# A nanobody interface on a MoaD/ThiS family protein

The target is a MoaD/ThiS family protein from Synergistota, and the binder is a 120-residue nanobody.

Target sequence: MNEKGVRIKFFGPWQRAAGTVELFLPLEEPVTASSLVERLAGVYGERFPVREEGLICLYDEERGPKALDGCEEVPPGSTVLFLGVIESG

Starting nanobody: QVQLQESGGGSVQAGGSLRLSCVASGSISSITVMDWYRQAPGKQRELVAGILNVGFIYYGDFVKGRFTISRDNAKNTVYLQMDSLKPEDTAVYYCAARRLLRTGSEITYWGHGTQVTVSS

Co-folded model of the target and the binder:
């Protein structure tokens, strides 16, 4: 596995389903936010929340968190925050 | 409609401390992020610190260890404790409140800013 990838920080229901606060996911090419969720669901199983129920943000060192729609790409080297709708749950 | 009111700015000598406050009012239940930015004369506005409703905290690179962001949810207030101030920290400091949307867009509300001046 190469050293390229994304650092993922999990909150709320994502954190509970993943069993961890953080994961490094190896990636060589950019993926969409939706594809990222699908990959993680494959790793953590059916209990892992789907994209449509949560807020996913790309962390930008100049602006902090930026929300992503499902089609926006997450390049290797990024930090991604999985916030979810934890205020209502 | 979200209104933000900064306070706590002023003049201090290098090495001194200031504590900025930002009180949010209005339709604040959907605000995801509260940030501090600063803008010095002739420079671009830059991120100082931010805090998410989930408690995630982040800082601009220049801050490392000198500033601390915190909040009091009962008062809808975010604080910026600034220690070990340097003349290059002189700027207008702005509070921002951001509503992040699953569509990938956001709505940002800005305060009026509070002046911080650090003398050598």
């Amino acid at each position: 596995m190469n050293e390229k990838g994304v650092r993922i920080k999990f909150f709320g229901p994502w954190q509970r389903a993943a069993g961890t606060v953080e994961l490094f996911l190896p990636l060589e090419e950019p993926v969409t936010a939706s594809s990222l969720v699908e990959r993680l669901a494959g790793v953590y199983g059916e209990r892992f929340p789907v994209r449509e129920e949560g807020l996913i943000c790309l962390y930008d060192e100049e602006r902090g968190p930026k929300a992503l729609d499902g089609c926006e790409e997450v390049p290797p080297g990024s930090t991604v925050l999985f916030l979810g709708v934890i205020e209502s749950g | 409609q979200v209104q933000l009111q900064e306070s706590g700015g002023g003049s201090v000598q290098a090495g001194g401390s200031l504590r900025l406050s930002c009180v949010a009012s209005g339709s604040i239940s959907s605000i995801t992020v509260m940030d501090w930015y600063r803008q010095a004369p002739g420079k671009q506005r830059e991120l100082v610190a931010g805090i998410l409703n989930v408690g995630f905290i982040y800082y601009g690179d220049f801050v490392k260890g000198r500033f601390t962001i915190s909040r009091d949810n009962a008062k809808n207030t975010v604080y910026l404790q600034m220690d070990s101030l340097k003349p290059e920290d002189t700027a207008v400091y702005y509070c921002a409140a951001r509503r992040l949307l699953r569509t990938g867009s956001e709505i940002t509300y800005w305060g009026h800013g509070t002046q911080v001046t650090v003398s050598s």

Residues are numbered sequentially along each chain, not by an antibody convention. All structures and effects on binding described here come from computation, with no experimental measurement.

The site spans a largely hydrophobic set of target strand residues, including Phe11, Leu55, Tyr59, Pro65, Leu81 and Leu83, bordered by charged groups such as Glu52, Glu61 and Arg63. The nanobody approaches mainly through CDR2 and CDR3. Each round makes substitutions in the template, the best design so far, and is judged against it.

## CDR3 and the flank of CDR2

Round 1 makes G104W in CDR3, which is predicted to destabilize the complex severely. The binder's Gly104 only grazes the target's 66–69 stretch and Glu72, and with tryptophan there the binder cannot be placed reliably. The indole may lack room, or the loop may need a backbone shape that only glycine adopts easily. Gly104 stays.

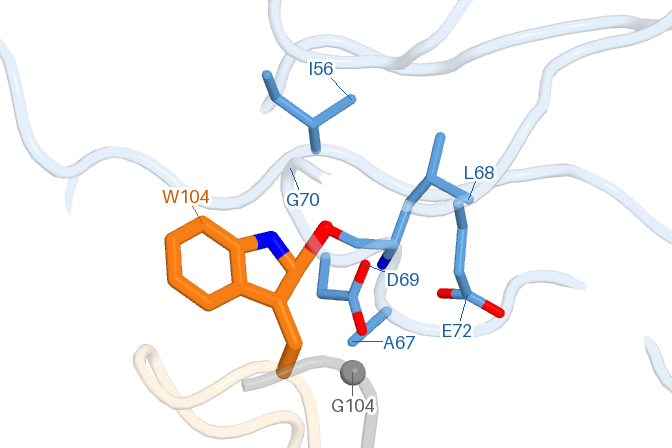
G104W near target Ala67, Leu68, Asp69 and Glu72, with the old side chain gray, the new one orange and target residues blue. The close-ups each come from a single predicted structure, whose polar contacts are dashed; some don't hold up in repeat predictions, and the text doesn't count them.

Round 2 pairs L52M in CDR2 with S105D in CDR3, and predicted affinity is essentially unchanged. The binder's Leu52 rests on target Pro65 and Leu83; methionine keeps Pro65 and trades Leu83 for Leu81, one hydrophobic contact for another. Asp105, like the serine it replaces, only brushes target Ala67. Neither is retained.

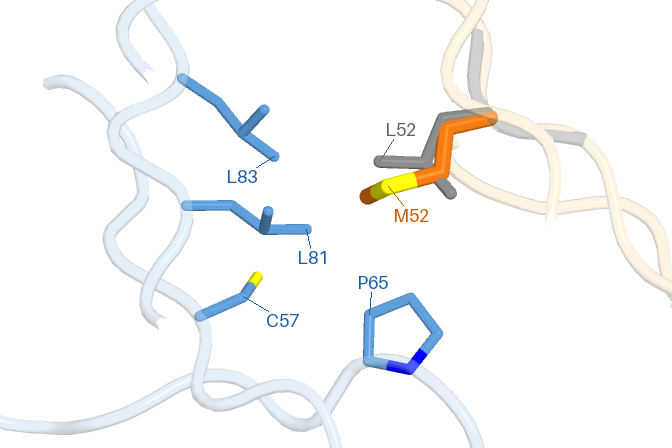
L52M among target Cys57, Pro65, Leu81 and Leu83.

In round 3, Y58F in CDR2 and L101Y in CDR3 together leave predicted affinity about level. Either ring at binder position 58 lies against target Tyr59, Gly64 and Pro65, while either residue at 101 makes only glancing contact with target Leu55 and Ala67. The template stands.

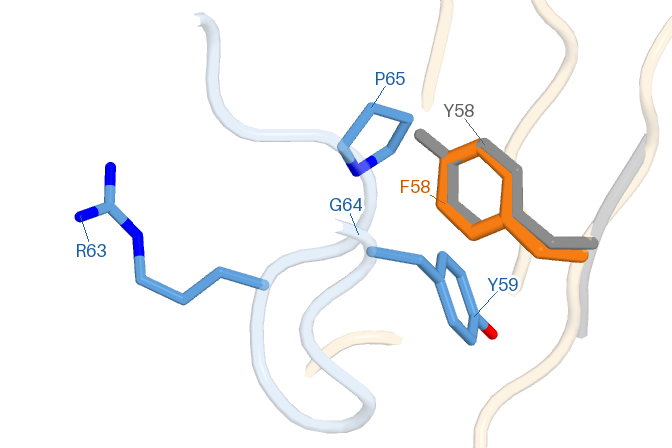
Y58F beside target Tyr59, Arg63, Gly64 and Pro65.

Round 4 tests Y58F alone, with no appreciable effect on predicted stability. The ring keeps the same three partners, suggesting that the hydroxyl contributes little. Elsewhere, the binder's Arg102 loses its hydrogen bond to the backbone of target Glu52. The substitution is not adopted in this round.

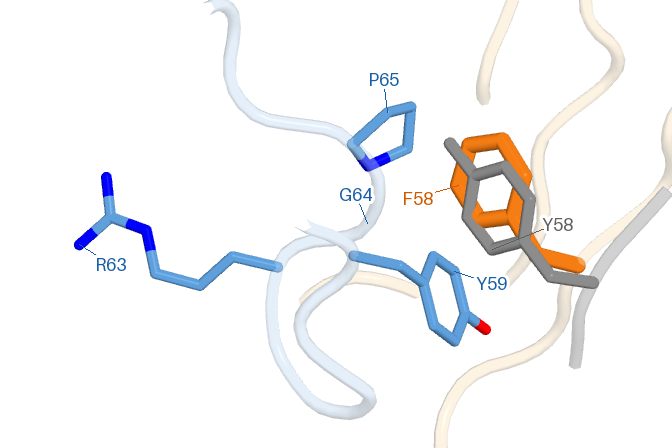
The single substitution Y58F, with target Tyr59, Arg63, Gly64 and Pro65.

Round 5 introduces N53E in CDR2, and predicted affinity holds steady. Neither side chain has a lasting contact with the target. Farther off, target Arg63 gains a salt bridge to the binder's Glu106 but also comes close to the like charge of the binder's Arg98, effects that may cancel. Asn53 remains.

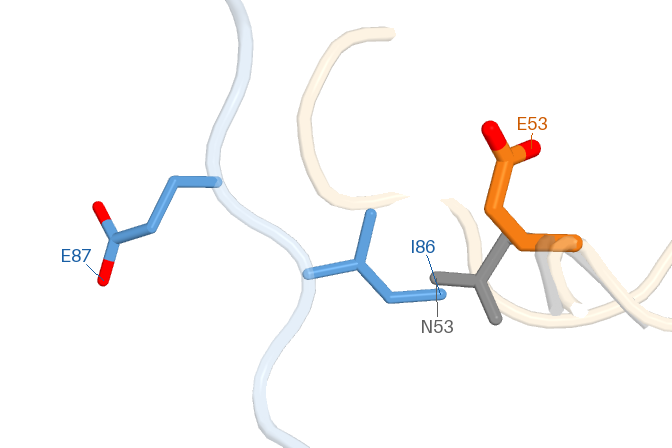
N53E, shown with target Ile86 and Glu87.

With Y58S and the CDR3 substitution T103S in round 6, predicted affinity decreases. Serine at binder position 58 touches only target Glu61, giving up the ring's contacts with Tyr59, Gly64 and Pro65. Position 103 skims target Asp69 before and after. The missing ring is the likelier cause, although the two changes are not separated, and both are dropped.

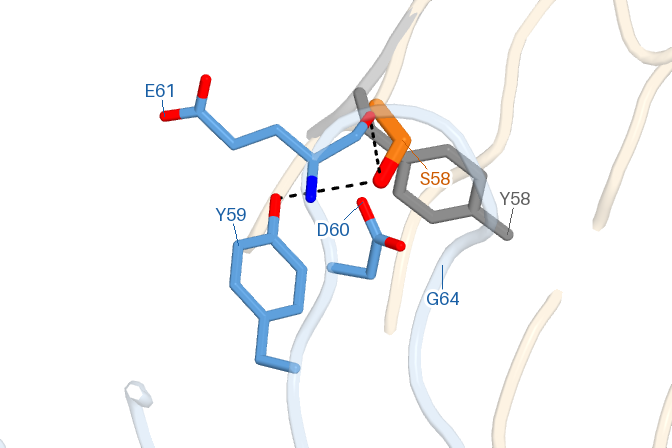
Y58S near target Tyr59, Glu61 and Gly64, with the old binder laid onto the new pose.

## Around the target's Tyr59–Pro65 segment

R98I, in round 7, is predicted to destabilize the complex. The binder's Arg98, in CDR3, donates hydrogen bonds to the backbone of target Arg63 and Pro65. Isoleucine has no side-chain donor and finds no stable partner, and the binder's Leu100 also loses contact with Pro65. Arginine is kept.

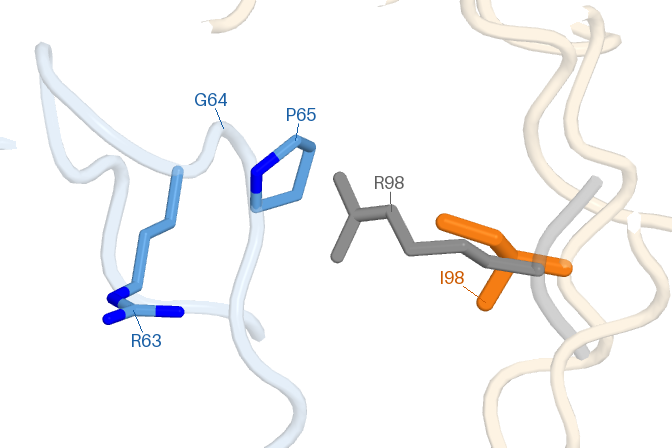
R98I opposite target Arg63, Gly64 and Pro65.

Round 8 combines I57T and Y58F in CDR2, and predicted affinity increases. Whereas the binder's Ile57 has no regular contact, Thr57 hydrogen-bonds through its backbone to target Tyr59. Phe58 leaves that tyrosine and lies along target Glu61, Arg63, Gly64 and Pro65, and the binder's own Tyr59 forms a main-chain hydrogen bond with the backbone of Glu61. The binder's Val33 gains target Pro65 and its Leu100 gains Ala67, while its Leu52 loses Leu83.

Because Y58F alone is neutral, the gain points to Thr57, by itself or together with Phe58. The new hydrogen bonds use the binder's main chain, so threonine probably acts by letting CDR2 settle differently. This design becomes the template.

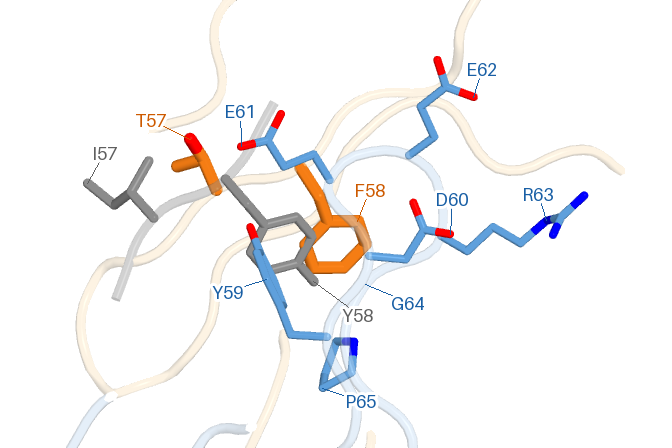
I57T and Y58F along the target segment from Tyr59 to Pro65.

## The hydrophobic face and its CDR3 border

Round 9 places V54D and F56K in CDR2, and predicted affinity decreases sharply. In the template, the binder's Val54 covers target Phe11 and Leu83, and its Phe56 meets Lys9, Phe11, Tyr59 and Leu81. The variant has no dependable binding geometry. Burying two charges on this nonpolar surface is probably costly, and Lys56 could also be repelled by target Lys9, but the blame cannot be divided. Both are discarded.

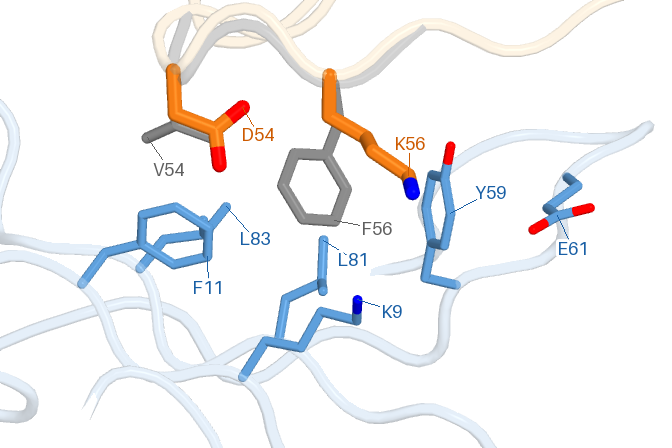
V54D and F56K near target Lys9, Phe11, Leu81 and Leu83, with the variant laid onto the earlier design's pose.

L100R, in round 10, is predicted to destabilize the complex greatly. The binder's Leu100 sits against target Pro65 and Ala67, and the arginine variant cannot be positioned with confidence. These small nonpolar partners offer little to compensate a guanidinium group for leaving water, which may explain the loss. Leucine stays.

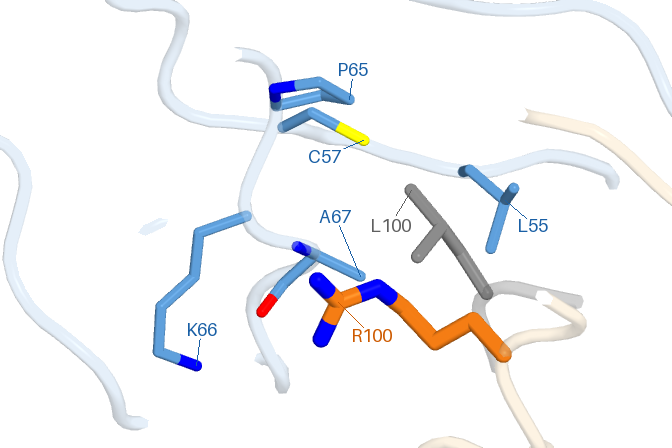
L100R near target Leu55, Pro65 and Ala67, with the variant laid onto the earlier design's pose.

Round 11 makes R98N and brings a large decrease in predicted affinity. In this template the binder's Arg98 only grazes target Arg63 and Pro65, yet asparagine leaves the binding arrangement uncertain. Such light contacts do not explain the result; arginine may help support the shape of CDR3. The template is unchanged.

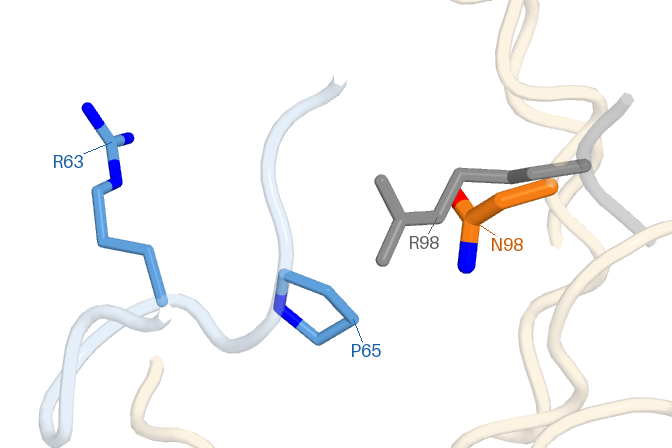
R98N, shown with target Arg63 and Pro65.

Round 12 makes F56M, which is predicted to stabilize the complex. Methionine touches the same target residues as phenylalanine: Lys9, Phe11, Tyr59 and Leu81. In addition, the binder's Phe58 regains target Tyr59. A flexible hydrophobic chain may fit this surface better than a rigid ring and leave room for its neighbor. Met56 enters the template.

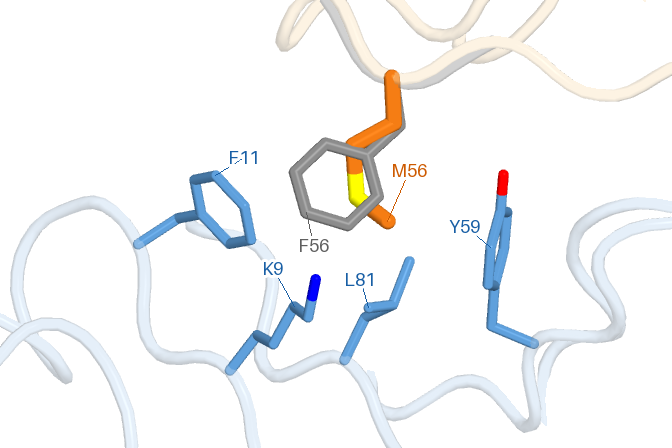
F56M against target Lys9, Phe11, Tyr59 and Leu81.

With R102Y in round 13, predicted affinity increases. The binder's Arg102 lies across target Glu52, Gly54 and Leu55 and hydrogen-bonds to the Glu52 backbone. Tyrosine retains only the packing on Glu52 and the hydrogen bond from its own main chain to target Arg51. Meanwhile, the binder's Leu100 gains target Leu55 and its Met56 loses Lys9. Position 102 thus has fewer contacts, and the benefit may come from letting Leu100 reach a hydrophobic partner. Tyr102 is carried forward.

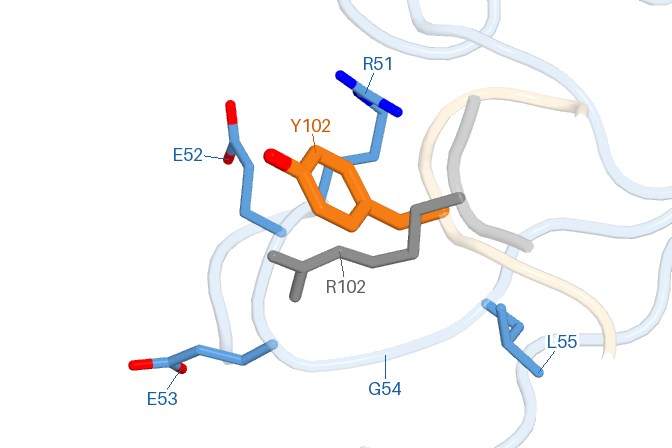
R102Y beside the target stretch from Arg51 to Leu55.

## Around target Pro65 and Leu55

Round 14 joins L52Q and Y59R in CDR2, and the pair is predicted to destabilize the complex strongly. Gln52 still touches target Pro65, Arg59 keeps the main-chain hydrogen bond to target Glu61, and the binder's Met56 regains target Lys9. The contacts therefore do not account for the loss. A polar amide in a nonpolar setting is one possible cause, but neither substitution is tested alone. Neither is kept.

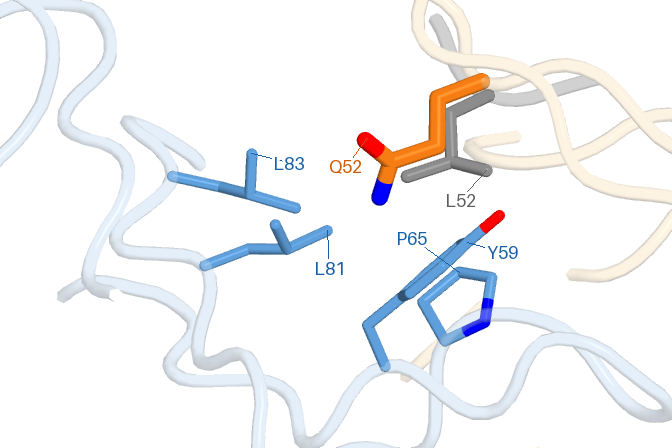
L52Q among target Tyr59, Pro65, Leu81 and Leu83.

For R98T in round 15, predicted affinity decreases. Threonine loses even the faint contact of the binder's Arg98 with target Arg63 and Pro65, although the binder's Met56 again reaches target Lys9. Isoleucine, asparagine and threonine are all shorter than arginine and uncharged, so its reach or charge may matter, possibly within the binder itself. Arg98 remains.

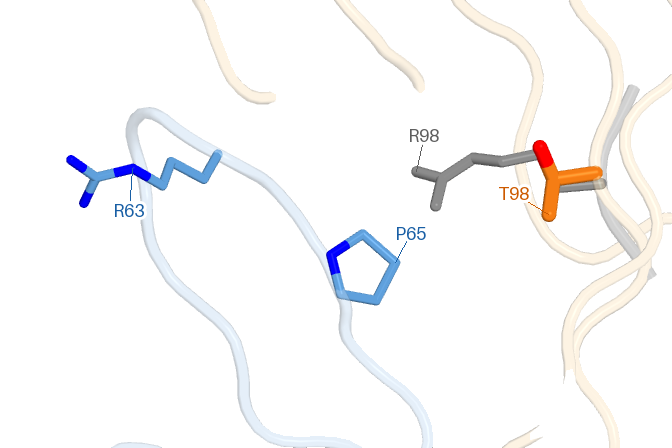
R98T, shown with target Arg63 and Pro65.

Round 16 introduces T103R, which is predicted to destabilize the complex. The binder's Thr103 lightly touches target Leu68 and Asp69, whereas arginine forms a salt bridge with Glu53. The binder's Tyr102 shifts to target Glu53 and Ile86, losing Glu52 and the hydrogen bond to Arg51, and its Leu100 loses Ala67. The new ion pair apparently does not repay this rearrangement of CDR3, and Thr103 is retained.

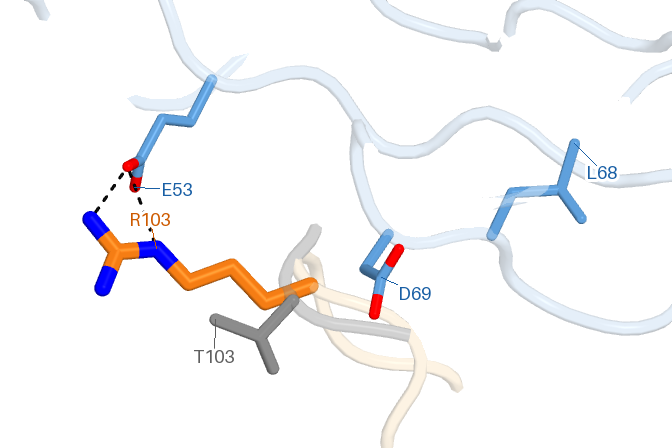
T103R with target Glu53, Leu68 and Asp69.

In round 17, T32P in CDR1 decreases predicted affinity. The binder's Thr32 brushes target Leu55 and Leu83, and proline brushes only Leu55. The binder's Arg98 gains a hydrogen bond to the backbone of target Pro65, but its Leu100 loses Ala67. Proline's constrained backbone may disturb the neighboring loops, and the substitution is set aside.

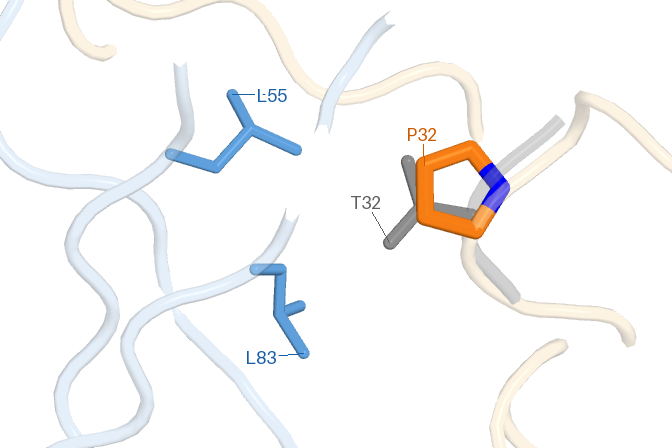
T32P near target Leu55 and Leu83.

## The assembled interface

The best design is the template from round 13, carrying F56M, I57T, Y58F and R102Y. Its predicted affinity is far higher than that of the starting nanobody, and its interface is modelled with confidence.

Final nanobody: QVQLQESGGGSVQAGGSLRLSCVASGSISSITVMDWYRQAPGKQRELVAGILNVGMTFYGDFVKGRFTISRDNAKNTVYLQMDSLKPEDTAVYYCAARRLLYTGSEITYWGHGTQVTVSS

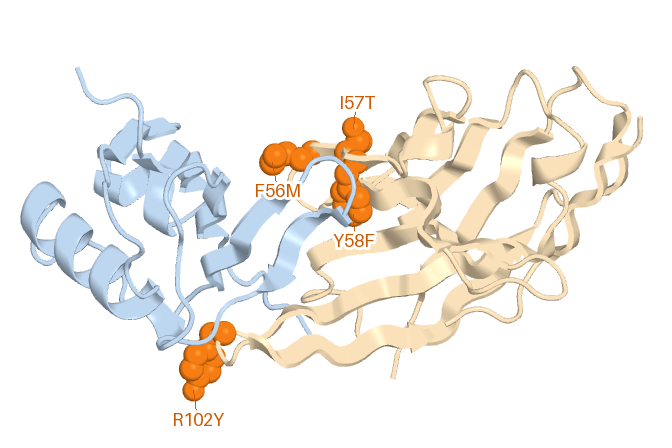
The whole final complex, with the target pale blue, the binder pale orange and the side chains that differ from the start as orange spheres.

## What the target wants from a binder

The predictions favor hydrophobic cover for the target's strands: binder Val54 on Phe11 and Leu83, and a flexible Met56 on Phe11, Tyr59 and Leu81. Target Pro65 is a hub, met by the binder's Val33, Leu52, Phe58 and Leu100, with Leu100 also covering Leu55 and Ala67. Position 58 appears to need a ring but no hydroxyl. With threonine at 57, the main chain of binder residues 57 and 59 hydrogen-bonds to target Tyr59 and Glu61. In CDR3, the models prefer tyrosine at 102, against target Glu52, and arginine at 98 despite its sparse contacts.

The predictions disfavor charge at binder position 100 or at 54 and 56 together, the Gln52–Arg59 combination, shorter neutral residues at 98, tryptophan in place of Gly104, and proline at 32. They also argue against arginine at 103, where a new salt bridge comes at the expense of neighboring contacts.